User: The target is protein-export protein SecB from Coxiella burnetii.

Target sequence: MAEQNQRTNTPDNGPEFAIQRLYIKDLSFEAPRSPQVFLEEWQPELNMDLATKVNDLGEDNHEVVLTVTVTVTMKESHIFLAEVQQGGIFTIKNFPKEEMRPMLGSFCPNILYPYAREAITDMVVRGGFPQLYLAPVNFDALFEQHEQSEEGNSGTEDRVH

Starting binder: QSPARFYLNKEALEALTKRQREILLEAFEFMYELMESGEFDAKRQKYIYKYLRLFMRQLEEAQ

The two are predicted to dock like this:
Amino acid sequence: MAEQNQRTNTPDNGPEFAIQRLYIKDLSFEAPRSPQVFLEEWQPELNMDLATKVNDLGEDNHEVVLTVTVTVTMKESHIFLAEVQQGGIFTIKNFPKEEMRPMLGSFCPNILYPYAREAITDMVVRGGFPQLYLAPVNFDALFEQHEQSEEGNSGTEDRVH
Amino acid sequence: QSPARFYLNKEALEALTKRQREILLEAFEFMYELMESGEFDAKRQKYIYKYLRLFMRQLEEAQ
Repeated sequence: MAEQNQRTNTPDNGPEFAIQRLYIKDLSFEAPRSPQVFLEEWQPELNMDLATKVNDLGEDNHEVVLTVTVTVTMKESHIFLAEVQQGGIFTIKNFPKEEMRPMLGSFCPNILYPYAREAITDMVVRGGFPQLYLAPVNFDALFEQHEQSEEGNSGTEDRVH
Repeated sequence: QSPARFYLNKEALEALTKRQREILLEAFEFMYELMESGEFDAKRQKYIYKYLRLFMRQLEEAQ
């Protein structure tokens, strides 16, 4: 009766990529010079920092978290800071490791960034500041740079004339 | 070789607002443009290009 408990009809023969859930893990906004800054001429300097973290959840599931931090200053004084931790759960199954690394390090962050950008933009407008337009980010280029640094010297460093 | 399964979780897709689905499509369109630039190692980009079109089709069908 119970000799065959496992289902042999489970379809697991091919590669599988799935977006299982997208969510914000953390949101913060600080505007230490409000309201007096609104009386000054708007001449912002924007800095954006990006960080990616991958957490193994088991069973071919991965959490990728993209942290986007936007800091706006005027005359070296902080006007506001807006930060989002944008998460996603991704199933990545039956891929070779050389394909899985760029999926986690580039493809998944490329998916997360526009959501993070929308959250930052919304916070800035809700903070009473003019809308800022955040540049698109090429995570493929960032991933390639990181991989070359990990390999330590693969081929792009020294061109001899 | 078995066909690839590339999808958005159905319940997650259905929970997205229209704007959130548009955002996802914009992300895929941007990645597609990067692939067409030809600036990446073709070996590493081959699978991303193939799967990206499947995701874009799924999003278009959901609208």

Model: Every structure and binding outcome here is computed, not measured.

User: Evaluate how R19K with M31N affects the binder's affinity.

Model: Predicted affinity decreases, so the starting binder remains the working design. Its Arg19 forms a salt bridge with target Glu118, and its Met31 rests against target Phe107 and Asn110. The variant has no reliable modelled placement, so its contacts cannot be read. Short, polar asparagine may suit the aromatic surface poorly, but either change could be responsible.

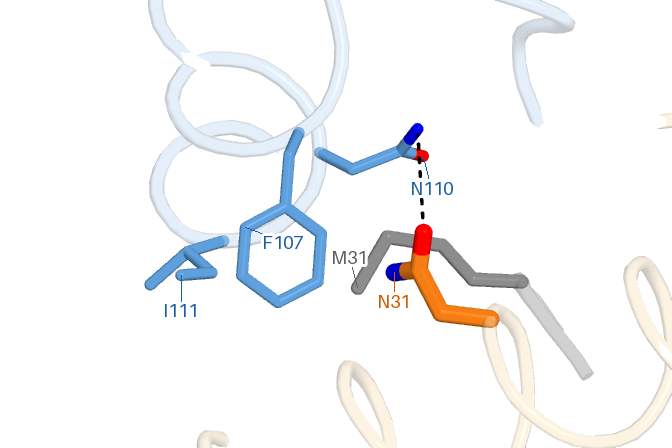
M31N near target Phe107, Asn110 and Ile111, with the old side chain gray, the new one orange and target residues blue. Each close-up shows one of several predicted models, with close polar atoms joined by dashes; the description keeps to bonds found in a majority of the models.

User: Could A12Y boost binding?

Model: Yes, it is predicted to, and it joins the working design. Ala12, in the binder's first helix, only grazes target Gln20. Tyrosine lies along target Gln20, Arg21 and Leu22 and hydrogen bonds to the Leu22 backbone. That extra reach probably outweighs the lost contact between binder Leu24 and target Ile19.

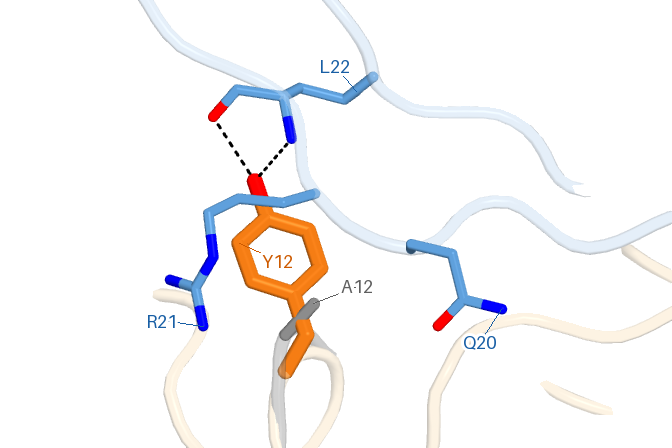
A12Y beside target Gln20, Arg21 and Leu22.

User: Estimate whether L8I with L24F improves, impairs or maintains binding.

Model: Predicted binding improves, and both are kept. Binder position 8 touches target Ile19 either way. In the second helix, Leu24 contacts target Tyr115, including through a backbone hydrogen bond. Phe24 loses that bond but spans target Ile19, Leu22, Ile111 and Tyr115. Filling this hydrophobic patch plausibly helps, though neither change is tested alone.

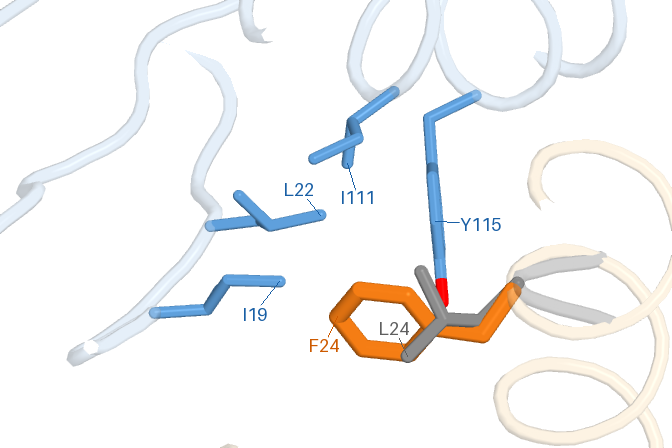
L24F among target Ile19, Leu22, Ile111 and Tyr115.

User: What effect do Q1S and F30Y have on affinity?

Model: No discernible effect is predicted, and neither is adopted. Binder position 1 has no lasting target contact, and either ring at 30 lies against target Pro136 and Val137. Elsewhere, the binder gains polar links to target Asn138 and Asp140, while its Leu52 loses target Phe107.

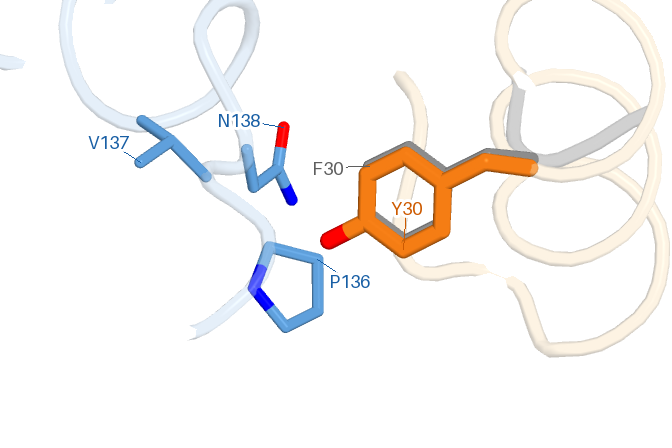
F30Y near target Pro136, Val137 and Asn138.

User: Could Y7T with K10P strengthen binding?

Model: No, they are expected to weaken it, so both are dropped. Tyr7, on the binder's strand, hydrogen bonds to target Glu16 and covers Glu16 and Ala18. Threonine keeps only the backbone pairing with target Phe17 and Ile19. Binder Gln20 also stops packing against target Tyr115. Neither residue at binder position 10 steadily touches the target, though proline might disturb the first helix.

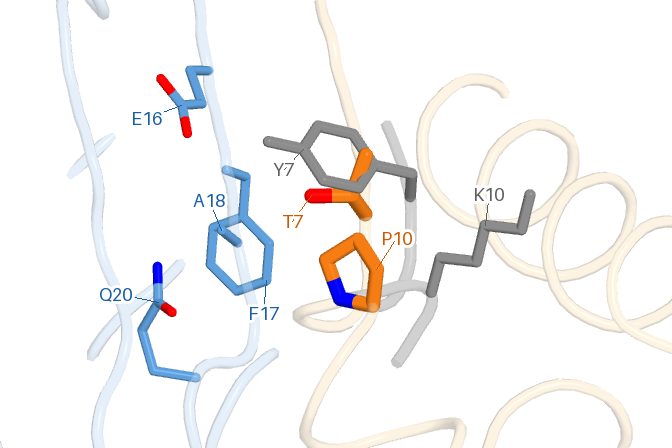
Y7T and K10P, shown with target Glu16, Phe17, Ala18 and Gln20.

User: Does Y7T with R19D improve, impair or maintain binding?

Model: It impairs predicted binding, and the working design stands. Binder Thr7 again keeps only backbone pairing. Asp19 gives up the salt bridge to target Glu118 and puts an acid near an acid, a plausible cost. Binder Arg44 gains a bridge to target Asp140, but binder Gln20 and Leu52 lose packing.

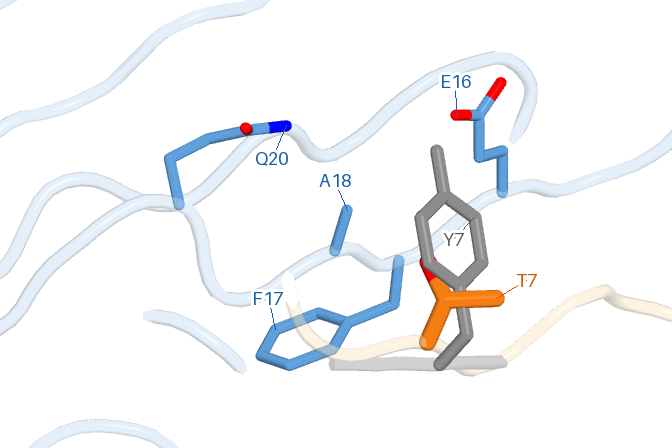
Y7T beside target Glu16, Phe17, Ala18 and Gln20.

User: Evaluate the effect of F6Y with Y7M.

Model: Computed affinity is about the same, so neither is kept. Binder Tyr6 meets target Phe17 and Phe95 as phenylalanine does. Met7 preserves the strand pairing without tyrosine's side-chain contacts, and binder Arg5 no longer packs against target Glu16. New polar links to target Asn138 and Asp140 may offset these losses.

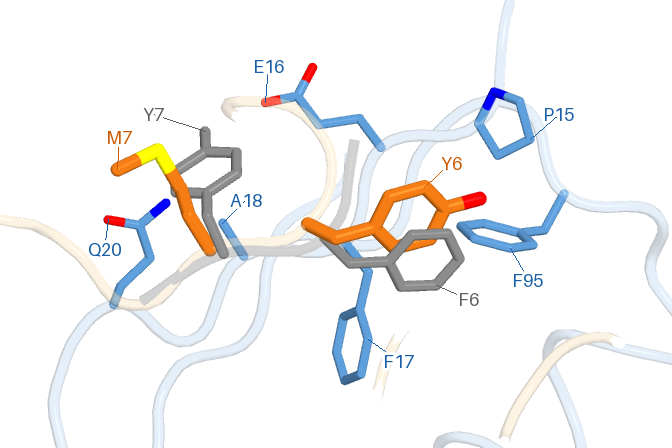
Y7M and F6Y with target Pro15, Glu16, Phe17, Ala18, Gln20 and Phe95.

User: Could Q1S with I23L boost binding?

Model: Yes, a gain is predicted, and both carry forward. Binder Ser1 makes no steady contact, and Leu23 touches target Pro114, Tyr115 and Glu118 just as isoleucine does. Nearby, binder Glu26 now meets target Pro114 and forms a salt bridge with Arg117, and binder Ala27 reaches target Ile111, although binder Tyr12 loses packing on target Leu22. Leucine favors helices and may seat this one better, but its effect is not isolated.

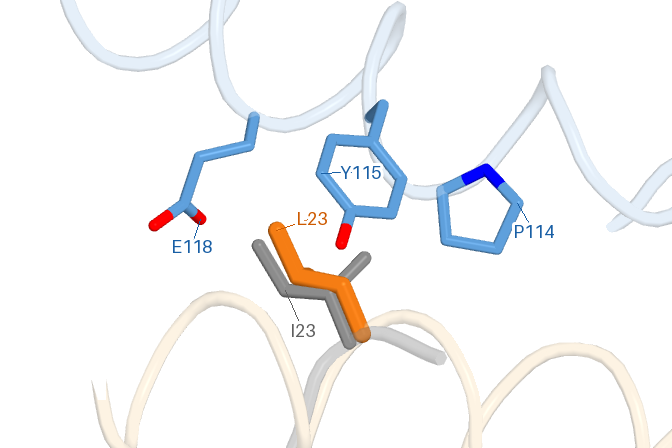
I23L beside target Pro114, Tyr115 and Glu118.

User: Estimate what L16V with E26D does to binding.

Model: Predicted binding falls sharply, and both are discarded. Binder Leu16, in a loop, only brushes target Tyr115, and valine has no steady contact. Asp26 keeps glutamate's charge but loses both target Pro114 and the Arg117 salt bridge. Being one carbon shorter probably matters here, though valine may share the blame.

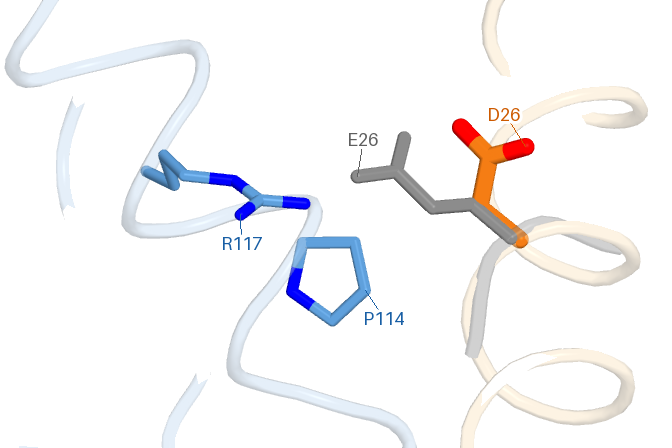
E26D near target Pro114 and Arg117.

User: Evaluate N9D together with F30Y.

Model: Predicted affinity shows no clear shift, so the working design stays. Binder Asp9, just past the strand, loses asparagine's hydrogen bond to target Gln20 but still touches it and keeps the backbone bond to target Ile19. Binder Tyr30 again covers target Pro136 and Val137, with no evident benefit from its hydroxyl.

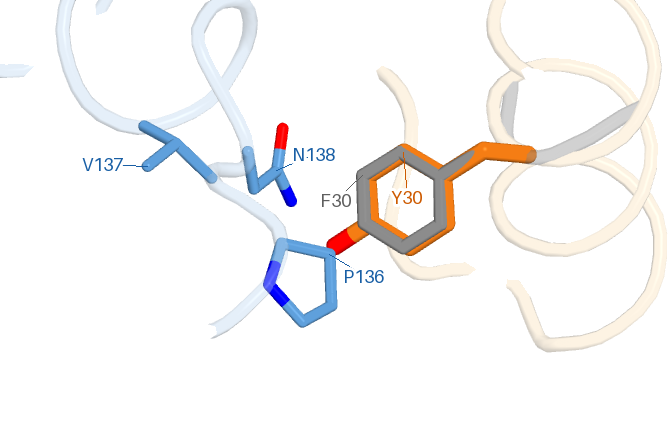
F30Y beside target Pro136, Val137 and Asn138.

User: Could N9D alone boost binding?

Model: No, binding is expected to stay level, and Asn9 remains. The same hydrogen bond to target Gln20 disappears while packing and backbone pairing persist, suggesting that this bond contributes little.

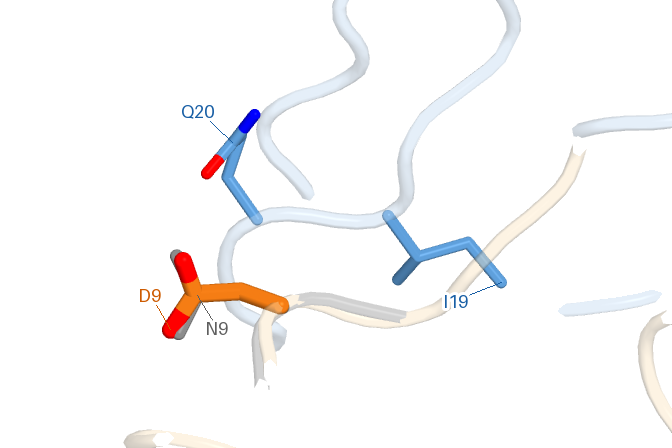
N9D next to target Ile19 and Gln20.

User: Estimate whether Y7T with F40M improves, impairs or maintains binding.

Model: It maintains predicted binding, and neither is adopted. Binder Thr7 again retains only backbone bonds, loop residue 40 touches target Asp140 either way, and binder Tyr12 regains target Leu22. Threonine can therefore be tolerated, so the earlier losses with Y7T may owe more to its partner changes.

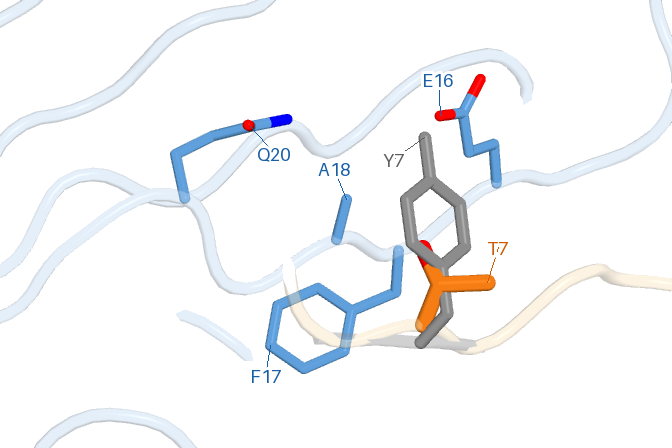
Y7T with target Glu16, Phe17, Ala18 and Gln20.

User: How does E33R affect affinity?

Model: No discernible effect is predicted, so Glu33 stays. Neither side chain at this spot on the binder's second helix holds a target contact, which probably explains why reversing the charge matters so little.

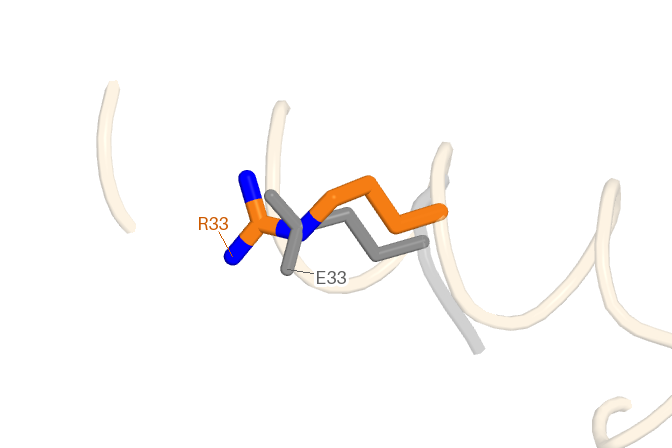
E33R, with no target residue close enough to be drawn.

User: Could F6Y by itself boost binding?

Model: Yes, modelled binding strengthens, and it enters the working design. Binder Tyr6 keeps the same partners, target Phe17 and Phe95. Elsewhere, binder Met31 gains target Ile111, and binder Tyr51 gains target Phe17 and Phe107. The benefit may be indirect, since the hydroxyl shows no hydrogen bond to the target. The earlier level result with F6Y includes Y7M and comes from a different working design.

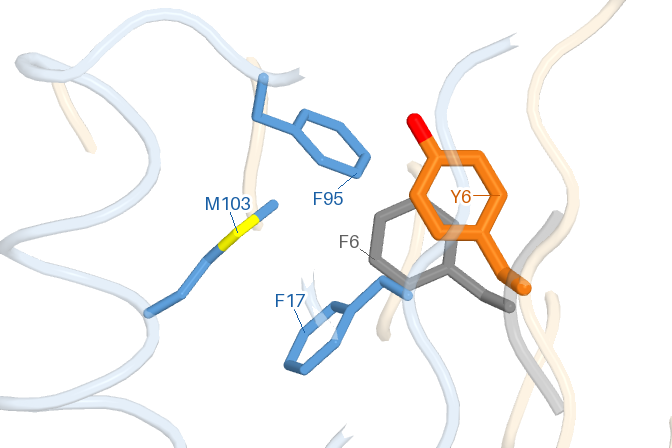
F6Y among target Phe17, Phe95 and Met103.

User: Does F40Y improve, impair or maintain binding?

Model: It impairs predicted binding, so Phe40 stays. Tyrosine still touches target Asp140, but the flanking binder residues Glu39 and Asp41 lose their backbone hydrogen bonds to target Asn138 and Asp140, respectively. The added hydroxyl may nudge the loop out of position.

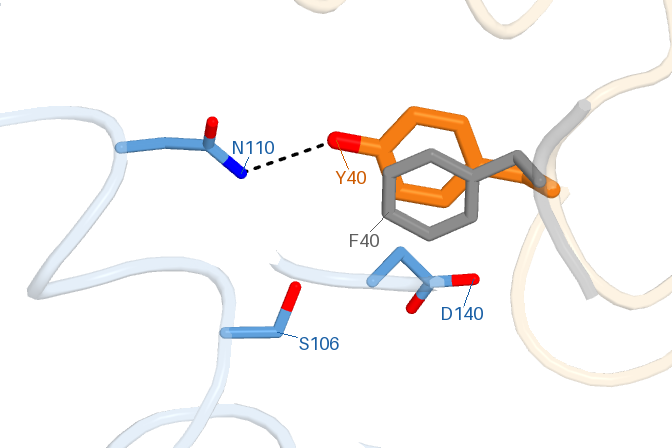
F40Y near target Ser106, Asn110 and Asp140.

User: Evaluate the effect of I48M with Q63M.

Model: Predicted affinity increases, and both are kept. Ile48, in the binder's third helix, only skims target Phe107, whereas the longer, flexible methionine reaches target Pro102, Met103 and Phe107. Binder Phe28 gains target Ile19, while binder Arg5 loses its salt bridge to target Glu16 and binder Met31 loses target Ile111. Position 63 has no steady contact either way, so Met48 is the likelier contributor, though it is not tested alone.

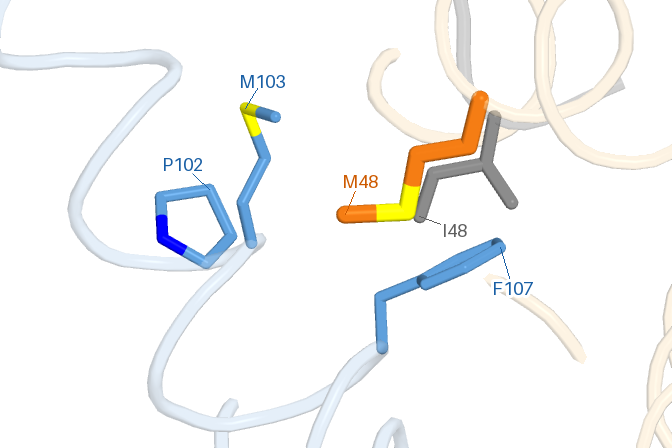
I48M beside target Pro102, Met103 and Phe107.

User: Which design is best overall, and what does this target want?

Model: The best carries Q1S, F6Y, L8I, A12Y, I23L, L24F, I48M and Q63M. It has a confidently modelled interface and is predicted to bind far better than the starting binder.

Final sequence: SSPARYYINKEYLEALTKRQRELFLEAFEFMYELMESGEFDAKRQKYMYKYLRLFMRQLEEAM

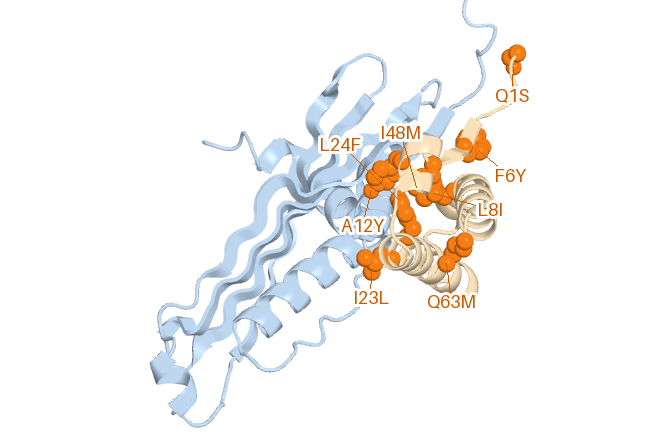
The whole final complex, with the target pale blue, the binder pale orange and side chains that differ from the start as orange spheres.

The predictions favor a binder strand, around positions 5 to 9, whose backbone pairs with target Pro15, Phe17 and Ile19. Side chains at 7 and 9 allow some variation, while tyrosine is preferred over phenylalanine at 6 and over alanine at 12.

They also favor broad hydrophobic coverage. Binder Leu23, Phe24, Ala27, Phe28 and Met31 line the surface formed by target Ile19, Leu22, Phe107, Ile111, Pro114 and Tyr115. Binder Met48, Tyr51, Leu52 and Phe55 gather around target Phe107, and either ring tried at 30 suits target Pro136 and Val137.

Around that core, the favored design has long, complementary charged side chains: binder Arg19 for target Glu118, Glu26 for target Arg117, and Arg44 for target Asp140 and Glu144. Phenylalanine at 40 goes with a loop that hydrogen bonds to target Asn138 and Asp140.

The predictions argue against tyrosine at 40. With less certainty, because these changes come in pairs, they also argue against shortening Glu26 or Leu16, replacing Arg19, putting a small polar residue at 31 or placing proline at 10.